Q: The target is a CULT domain-containing protein from unclassified Pseudomonadota, possibly just one domain of it, and the binder is a 68-residue minibinder.

Target sequence: MFLGFTETQKQQKTSRLKQKKRKRLFCRFCGSRISDMRYLTSVDGGSPNRVFRNPNGDLYEIITLSDCEGLQDTSPPILEETWFPGYPWVVLHCSSCLTHLGWRWENPGRIPSLFYGLIRERLEEKEN

Starting design: MELFNLPGYPKEAQELLKEVFEVAKKGKNSEKVRKFGNMVKSIAPMVPAKTFKKIKPELKKMLEEIEQ

Predicted starting complex, target first:
């Protein structure tokens, strides 16, 4: 009789998933350090890896993260057409090579009060 | 500079990018001017044209500050 994974096998599977979350994230074009998959975070109960469409019709596969570095704010906060209701977005570029890498969403009255969404195809994912 | 080669962008964004190109020709603060142009290109497809028109005055003020 097959009843699925044992408790020990479930623990091993969970450990492998946690190791997957420890991949480092770099700007694909210049190699600057940006983040780490351990900061992957769910927003409003949604998947931390989602595809959104902007008003121009472009599709973005993004990952949402609680912490990032090596990025610079380049726009004022804009609420129009936000993918996360209640959160204005600010455009983020790589501080080193200026590639548009994603957005930061911020609202001090919400939980989370701040998170990042990075364009996955513009990142390089490397094992630790 | 690739900033002025975005024909699918709203008219107001194309006009602002033309202004960025004119500022870039002066050669002053060229890195800041390039960063600004890249930001405009990143915003324009994310909002409807009416919204871009609304924020354009603030963006033009930022460009003027870079020229100084």
């Amino acid at each position: 009789m097959f009843l699925g994974f044992t408790e020990t096998q479930k623990q091993q599977k969970t450990s492998r998933l946690k190791q997957k979350k420890r991949k480092r994230l770099f700007c694909r074009f210049c190699g600057s350090r940006i983040s780490d998959m351990r900061y992957l975070t769910s927003v409003d109960g949604g998947s931390p890896n989602r595809v959104f469409r902007n008003p121009n019709g472009d599709l973005y596969e993004i990952i949402t993260l609680s912490d990032c570095e090596g990025l610079q704010d380049t726009s004022p906060p804009i609420l129009e057409e936000t993918w996360f209701p209640g959160y204005p977005w600010v455009v983020l570029h790589c501080s080193s090579c200026l590639t548009h890498l994603g957005w930061r969403w911020e609202n001090p009255g919400r939980i989370p009060s701040l998170f990042y969404g990075l364009i996955r195809e513009r990142l390089e994912e490397k094992e630790n | 500079m690739e900033l002025f080669n975005l024909p699918g962008y709203p008219k107001e964004a194309q006009e602002l990018l033309k202004e960025v190109f004119e500022v870039a020709k002066k050669g002053k603060n060229s890195e800041k001017v390039r960063k600004f142009g890249n930001m405009v290109k990143s915003i324009a497809p994310m909002v409807p044209a009416k919204t871009f028109k609304k924020i354009k005055p603030e963006l033009k003020k930022m460009l003027e500050e870079i020229e100084q």

How does this design sit on the target?

A: The prediction gives it no reliable placement. Nothing here is measured in a lab: the structures and the effect of every swap are computed. Each variant is built on and compared with the template, meaning the best design so far.

Q: What does N38->A do, in the binder's helix 2?

A: Predicted affinity rises sharply. The binder now takes up a defined position, with A38 against the target's L98. A small nonpolar side chain plausibly suits that leucine better than a polar amide does, though there are no dependable earlier contacts to compare. This variant becomes the template.

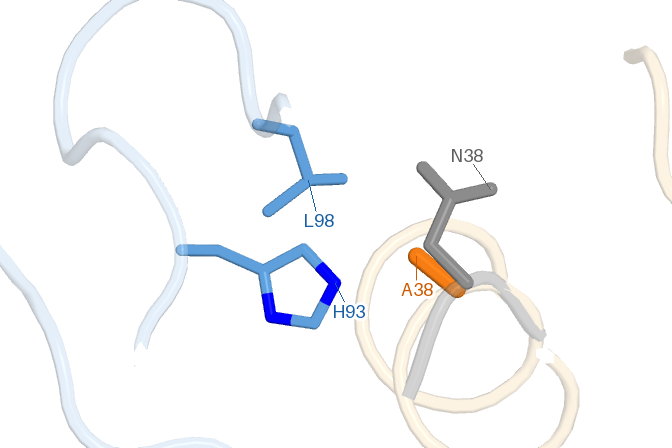
N38->A near target H93 and L98, with the old side chain gray, the new one orange and target residues blue. These views use one predicted model apiece and draw its polar contacts as dashes; a bond that most other predictions lack is treated as absent in the text.

Q: What about S42->A together with P45->E, in the same helix?

A: The pair is expected to enhance affinity, and both swaps are kept. Position 42 still rests on target V91 and H100 but gives up a hydrogen bond to H93. E45 retains proline's backbone hydrogen bond to target N54, loses the contacts with N56 and adds a hydrogen bond to Y60.

Nearby, binder A38 and V47 pick up target H93 and E81 respectively, while binder I43 leaves target S75 and binder M46 leaves target N54. The new bond may help, as may removing a proline from a helix, but neither swap can be credited alone.

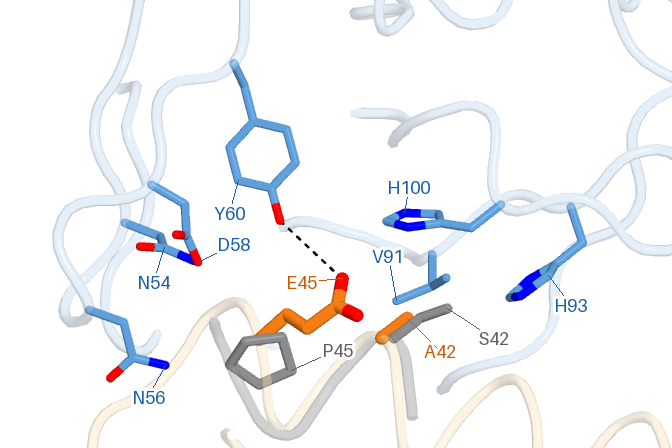
S42->A and P45->E with target N54, N56, Y60, V91, H93 and H100.

Q: How does E45->R fare?

A: Predicted affinity falls steeply, so E45 stays. Arginine forms a salt bridge with target D58, the binder's backbone gains hydrogen bonds to target N56, and binder I43 regains target S75. The bond to target Y60 disappears, however, and it may matter more than those additions.

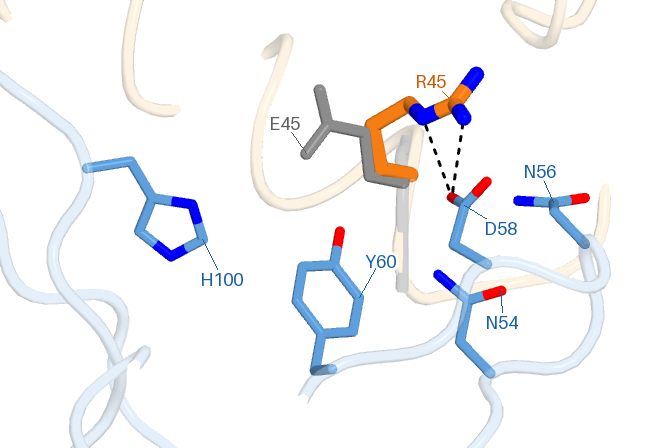
E45->R with target N54, N56, D58, Y60 and H100.

Q: And R34->F with M46->L, both in helix 2?

A: Together they are expected to reduce affinity greatly, and neither is kept. In the template, R34 lies against target L98, and M46 nestles among target W83, W89 and W103. The variant cannot be placed reliably. Branched leucine may fit those tryptophans less well than flexible methionine, but either swap could be responsible.

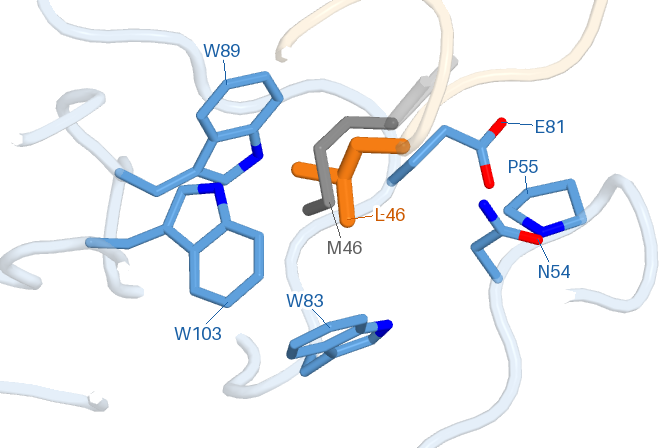
M46->L with target residues including W83, W89 and W103.

Q: What happens with E58->D, in helix 3?

A: Predicted affinity holds about level, and the template is unchanged. E58 only grazes target P76, and the shorter aspartate has no consistent partner, so there seems little to lose.

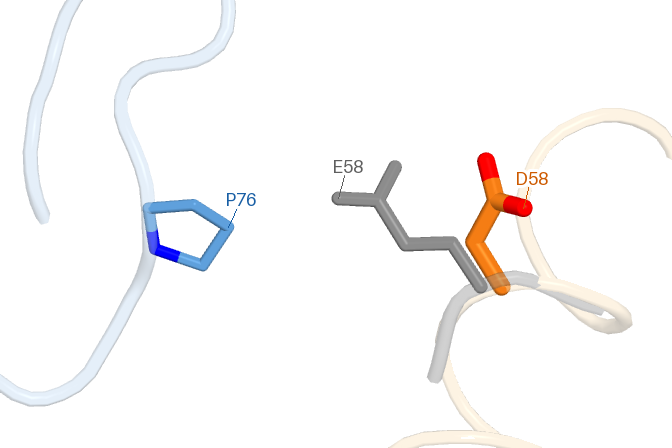
E58->D with target P76.

Q: What comes of I43->S, in helix 2?

A: It brings a large fall in predicted affinity, and I43 stays. Isoleucine sits against target I78 and W89, whereas the serine variant has no settled position. A small polar side chain probably cannot cover that hydrophobic patch.

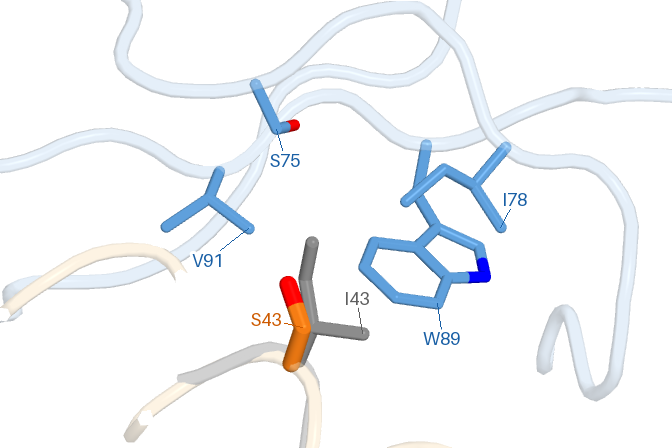
I43->S laid onto the earlier design's pose, with target S75, I78, W89 and V91.

Q: How about E58->V?

A: This swap is expected to enhance affinity, and it joins the template. The contacts do not explain why: glutamate's light touch on target P76 goes, and valine makes no lasting contact with the target.

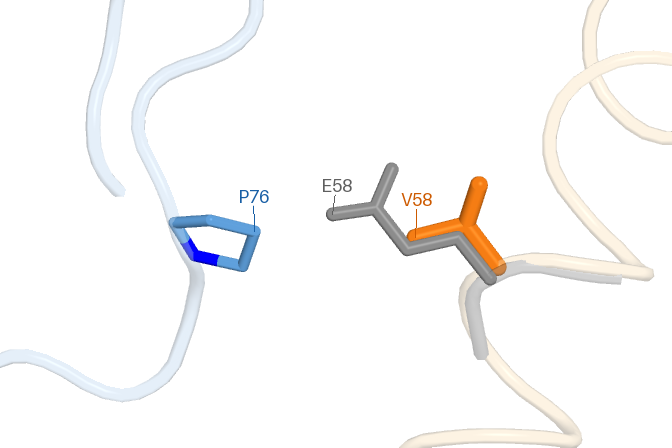
E58->V with target P76.

Q: What does M62->F do, further along helix 3?

A: Predicted affinity falls a long way, so methionine remains. M62 rests on target P76, while phenylalanine loses that contact and merely brushes T74. The rigid ring seems unable to settle where the flexible chain does.

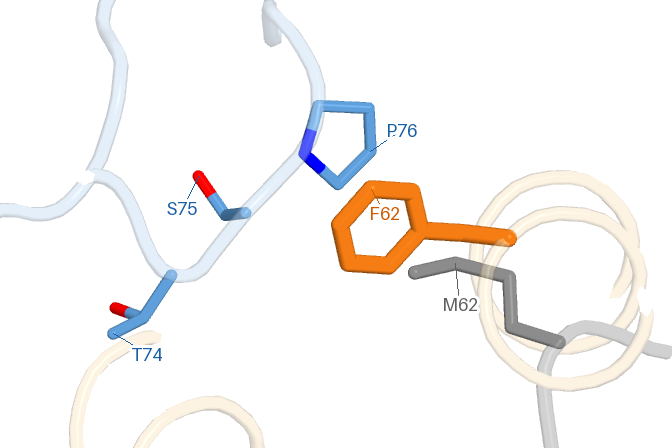
M62->F with target T74, S75 and P76.

Q: And V47->Y, in the loop after helix 2?

A: It is expected to reduce affinity and is dropped. Valine contacts target E81 and W89. Tyrosine lies against target W89 and V91 and hydrogen-bonds to W103, but the binder sits differently, suggesting that the original arrangement has no room for the ring.

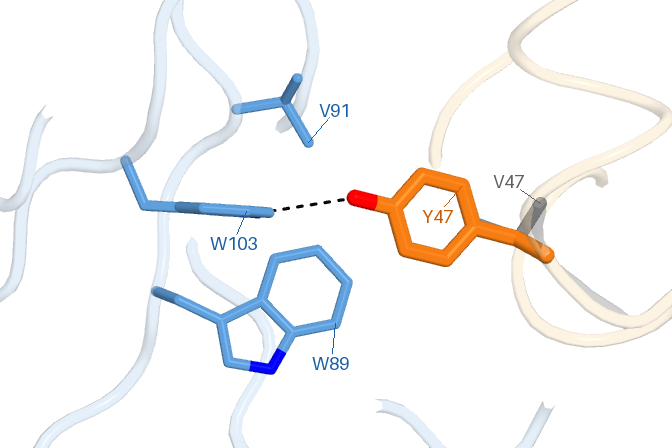
V47->Y with target W89, V91 and W103, the old binder laid onto the new pose.

Q: What is the effect of M39->F, in helix 2?

A: Predicted affinity falls heavily, and the template keeps M39. Methionine lies along target T74 and S75, and with phenylalanine the binder's placement becomes uncertain. That stretch may accommodate a slender chain more easily than a broad ring.

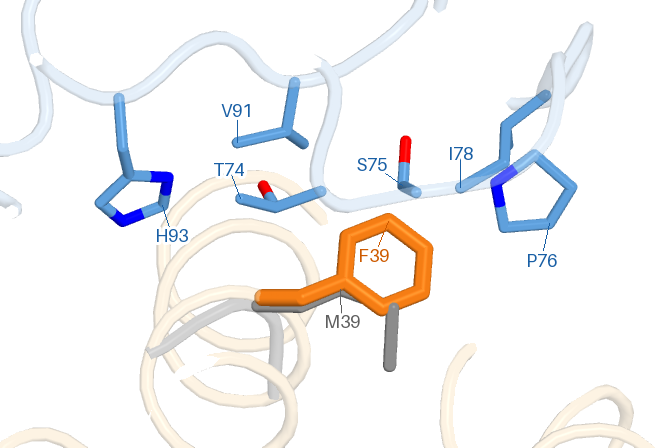
M39->F laid onto the earlier design's pose, with target T74, S75, P76, I78, V91 and H93.

Q: What about R34->D?

A: Affinity is expected to stay much the same, so R34 remains. Arginine leans on target L98, which aspartate hardly reaches. Since even reversing the charge has little effect, neither that contact nor the positive charge looks essential.

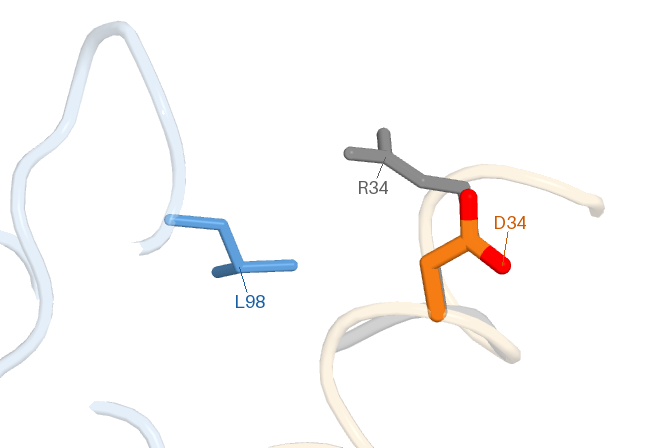
R34->D with target L98.

Q: How does K35->F fare, one position along?

A: It is expected to reduce affinity substantially and is not kept. Lysine both touches and hydrogen-bonds to target Q72. Phenylalanine spreads across target Q72, T74, H93, S95 and L98 but cannot make that bond. Binder A38 also loses target L98, while gaining a backbone hydrogen bond to H93. The wider contact apparently fails to repay those losses.

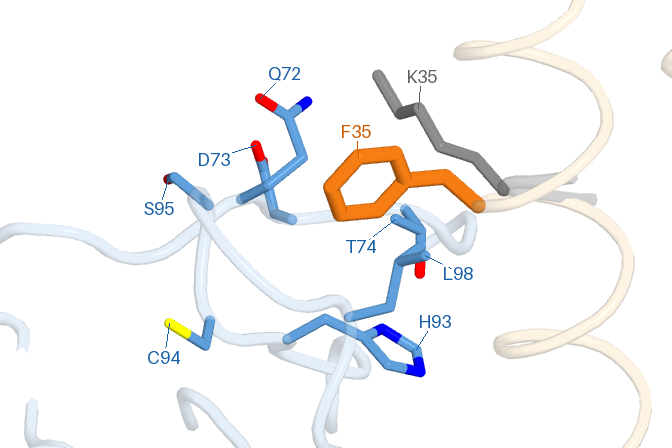
K35->F with target residues including Q72, T74, H93, S95 and L98.

Q: What happens with M46->Y plus the loop swap P48->H?

A: Predicted affinity rises, and both enter the template. Y46 keeps methionine's contacts with target W83, W89 and W103, adds T82 and hydrogen-bonds to the backbone of W83. H48 rests on target P55 and E81 as proline does, and also bonds to E81 through both backbone and side chain. Binder T51 gains a hydrogen bond to that glutamate too.

An aromatic ring among tryptophans and donors around a carboxylate both make chemical sense, though this variant cannot separate their contributions.

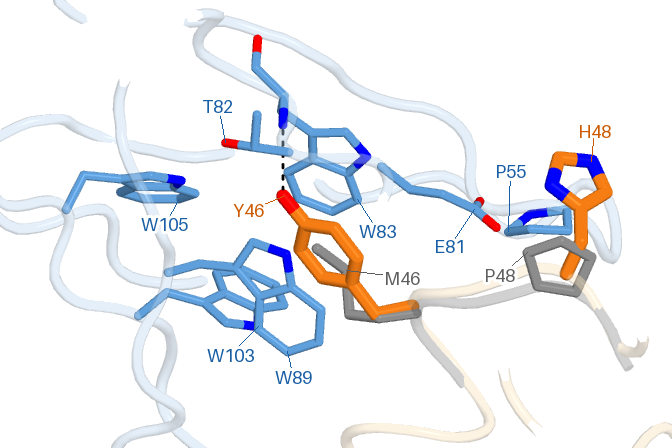
M46->Y and P48->H with target P55, E81, T82, W83, W89, W103 and W105.

Q: What does E45->W do?

A: There is a steep fall in predicted affinity, and E45 is retained. The backbone bond to target N54 survives, but the bond to Y60 does not. Arginine loses the same bond, which strengthens the inference that it matters, although the bulk of both replacements could also count.

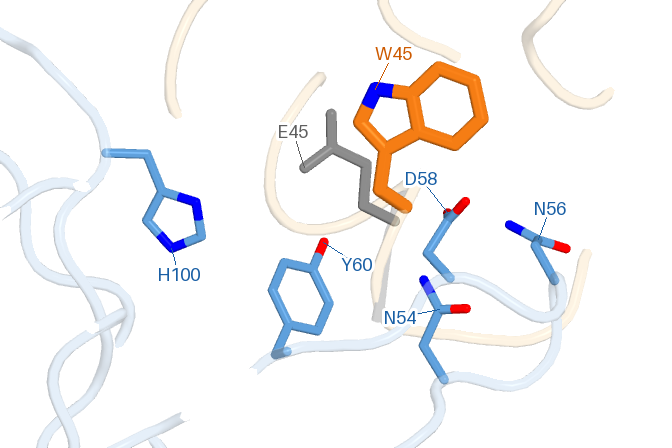
E45->W with target N54, N56, D58, Y60 and H100.

Q: And K35->Y combined with E45->D?

A: This variant is expected to reduce affinity severely and is set aside. No trustworthy arrangement emerges for it. The swaps may disrupt the template's hydrogen bonds from K35 to target Q72 and from E45 to target Y60. Aspartate keeps the charge with less reach, but its effect cannot be separated from tyrosine's.

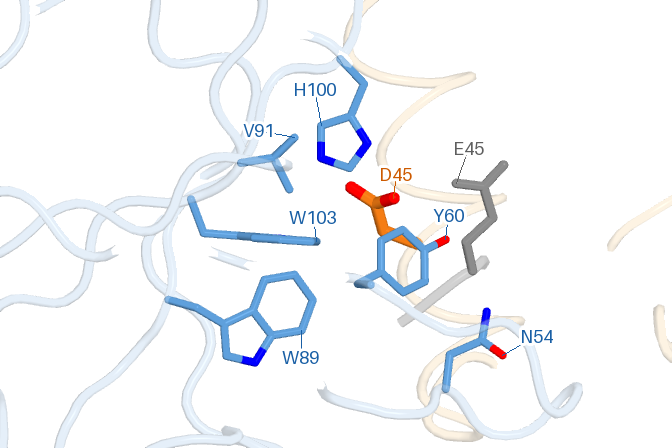
E45->D laid onto the earlier design's pose, with target N54, Y60, W89, V91, H100 and W103.

Q: What comes of T51->N, in helix 3?

A: Predicted affinity falls sharply, so T51 stays. Threonine sits against target E80 and hydrogen-bonds to E81. Asparagine holds no stable contact, and the binder shifts position. Both side chains are polar, so threonine's particular shape probably matters.

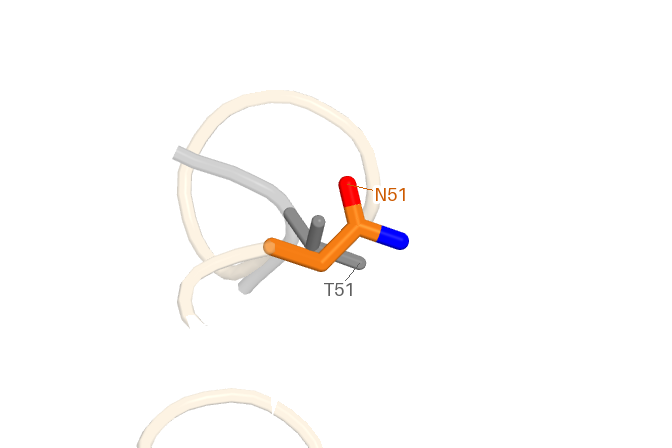
T51->N with the old binder laid onto the new pose and no target residue near enough to draw.

Q: How about Y46->I?

A: The swap is expected to reduce affinity, and tyrosine is kept. Isoleucine still touches target W83 and W103 and adds Y60, while binder T51 settles against target E81. It loses target T82, W89 and the bond to the W83 backbone, however. Hydrophobic character alone seems a poor substitute for tyrosine's reach and hydroxyl.

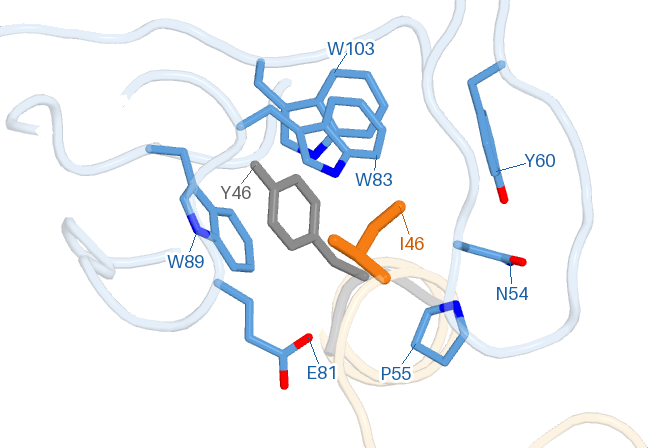
Y46->I with target residues including Y60, E81, W83, W89 and W103.

Q: What is the effect of A38->E with H48->F?

A: Predicted affinity falls far below the template's, and neither swap is carried forward. E38 keeps target H93 but loses L98, and binder K35 stops resting against target Q72. F48 retains the contacts with target P55 and E81, including the backbone bond, but lacks histidine's side-chain bond. A larger, charged residue at 38, the missing bond at 48, or both could be the cause.

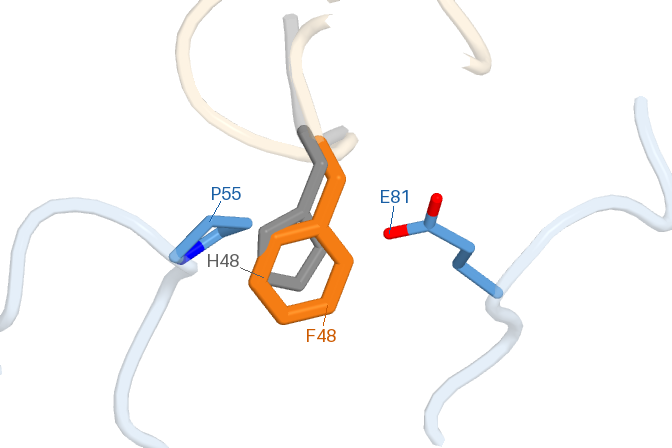
H48->F with target P55 and E81.

Q: And H48->S?

A: Little change in affinity is predicted, and H48 stays. Serine still touches target P55 and makes the backbone and side-chain hydrogen bonds to E81, though it no longer packs against that glutamate. Hydrogen bonding therefore appears more relevant here than the ring.

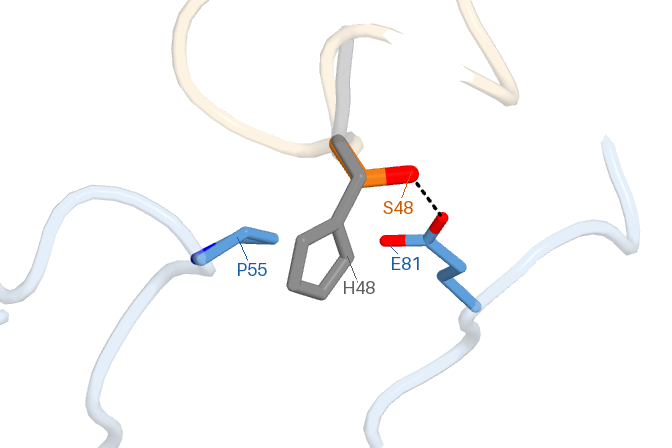
H48->S with target P55 and E81.

Q: Which design comes out best overall?

A: It is the template carrying N38->A, S42->A, P45->E, M46->Y, P48->H and E58->V. Its predicted affinity is far above the starting design's, and its interface is modelled with confidence.

Final design: MELFNLPGYPKEAQELLKEVFEVAKKGKNSEKVRKFGAMVKAIAEYVHAKTFKKIKPVLKKMLEEIEQ

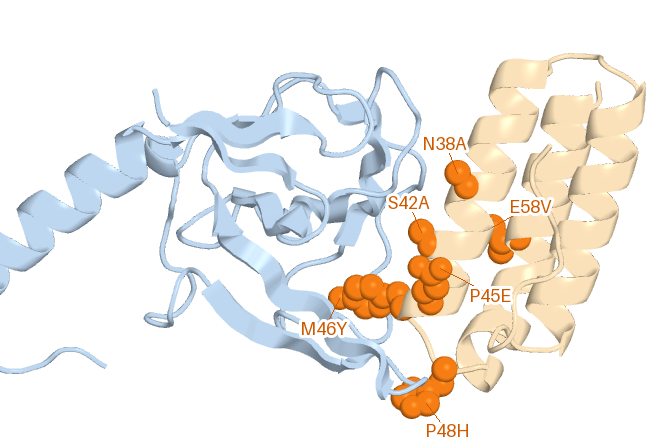
The whole final complex, with the target pale blue, the binder pale orange and side chains that differ from the start as orange spheres.

Q: What does this target want from a binder?

A: The predictions favor a helix that covers the target's hydrophobic surface, with hydrogen bonds around it. At the center, binder I43 supplies nonpolar bulk against target I78 and W89, and binder Y46 meets target W83, W89 and W103. Small alanines at binder positions 38 and 42 fit against target V91, H93, L98 and H100. Flexible methionines at 39 and 62 follow the target's T74 to P76 loop, and a compact valine suits position 47.

For polar contacts, they favor lysine at 35 for target Q72, glutamate at 45 for target Y60, and threonine at 51 with histidine or serine at 48 for target E81. Binder position 34 tolerates either charge, and valine is preferred at 58 for reasons the contacts leave open.

The predictions argue against phenylalanine at 35, 39 or 62, tyrosine at 47, serine at 43, arginine or tryptophan at 45, isoleucine at 46 and asparagine at 51. They also discourage trading the hydrogen bonds to target Q72 or Y60 for a larger side chain, even one that touches more of the target.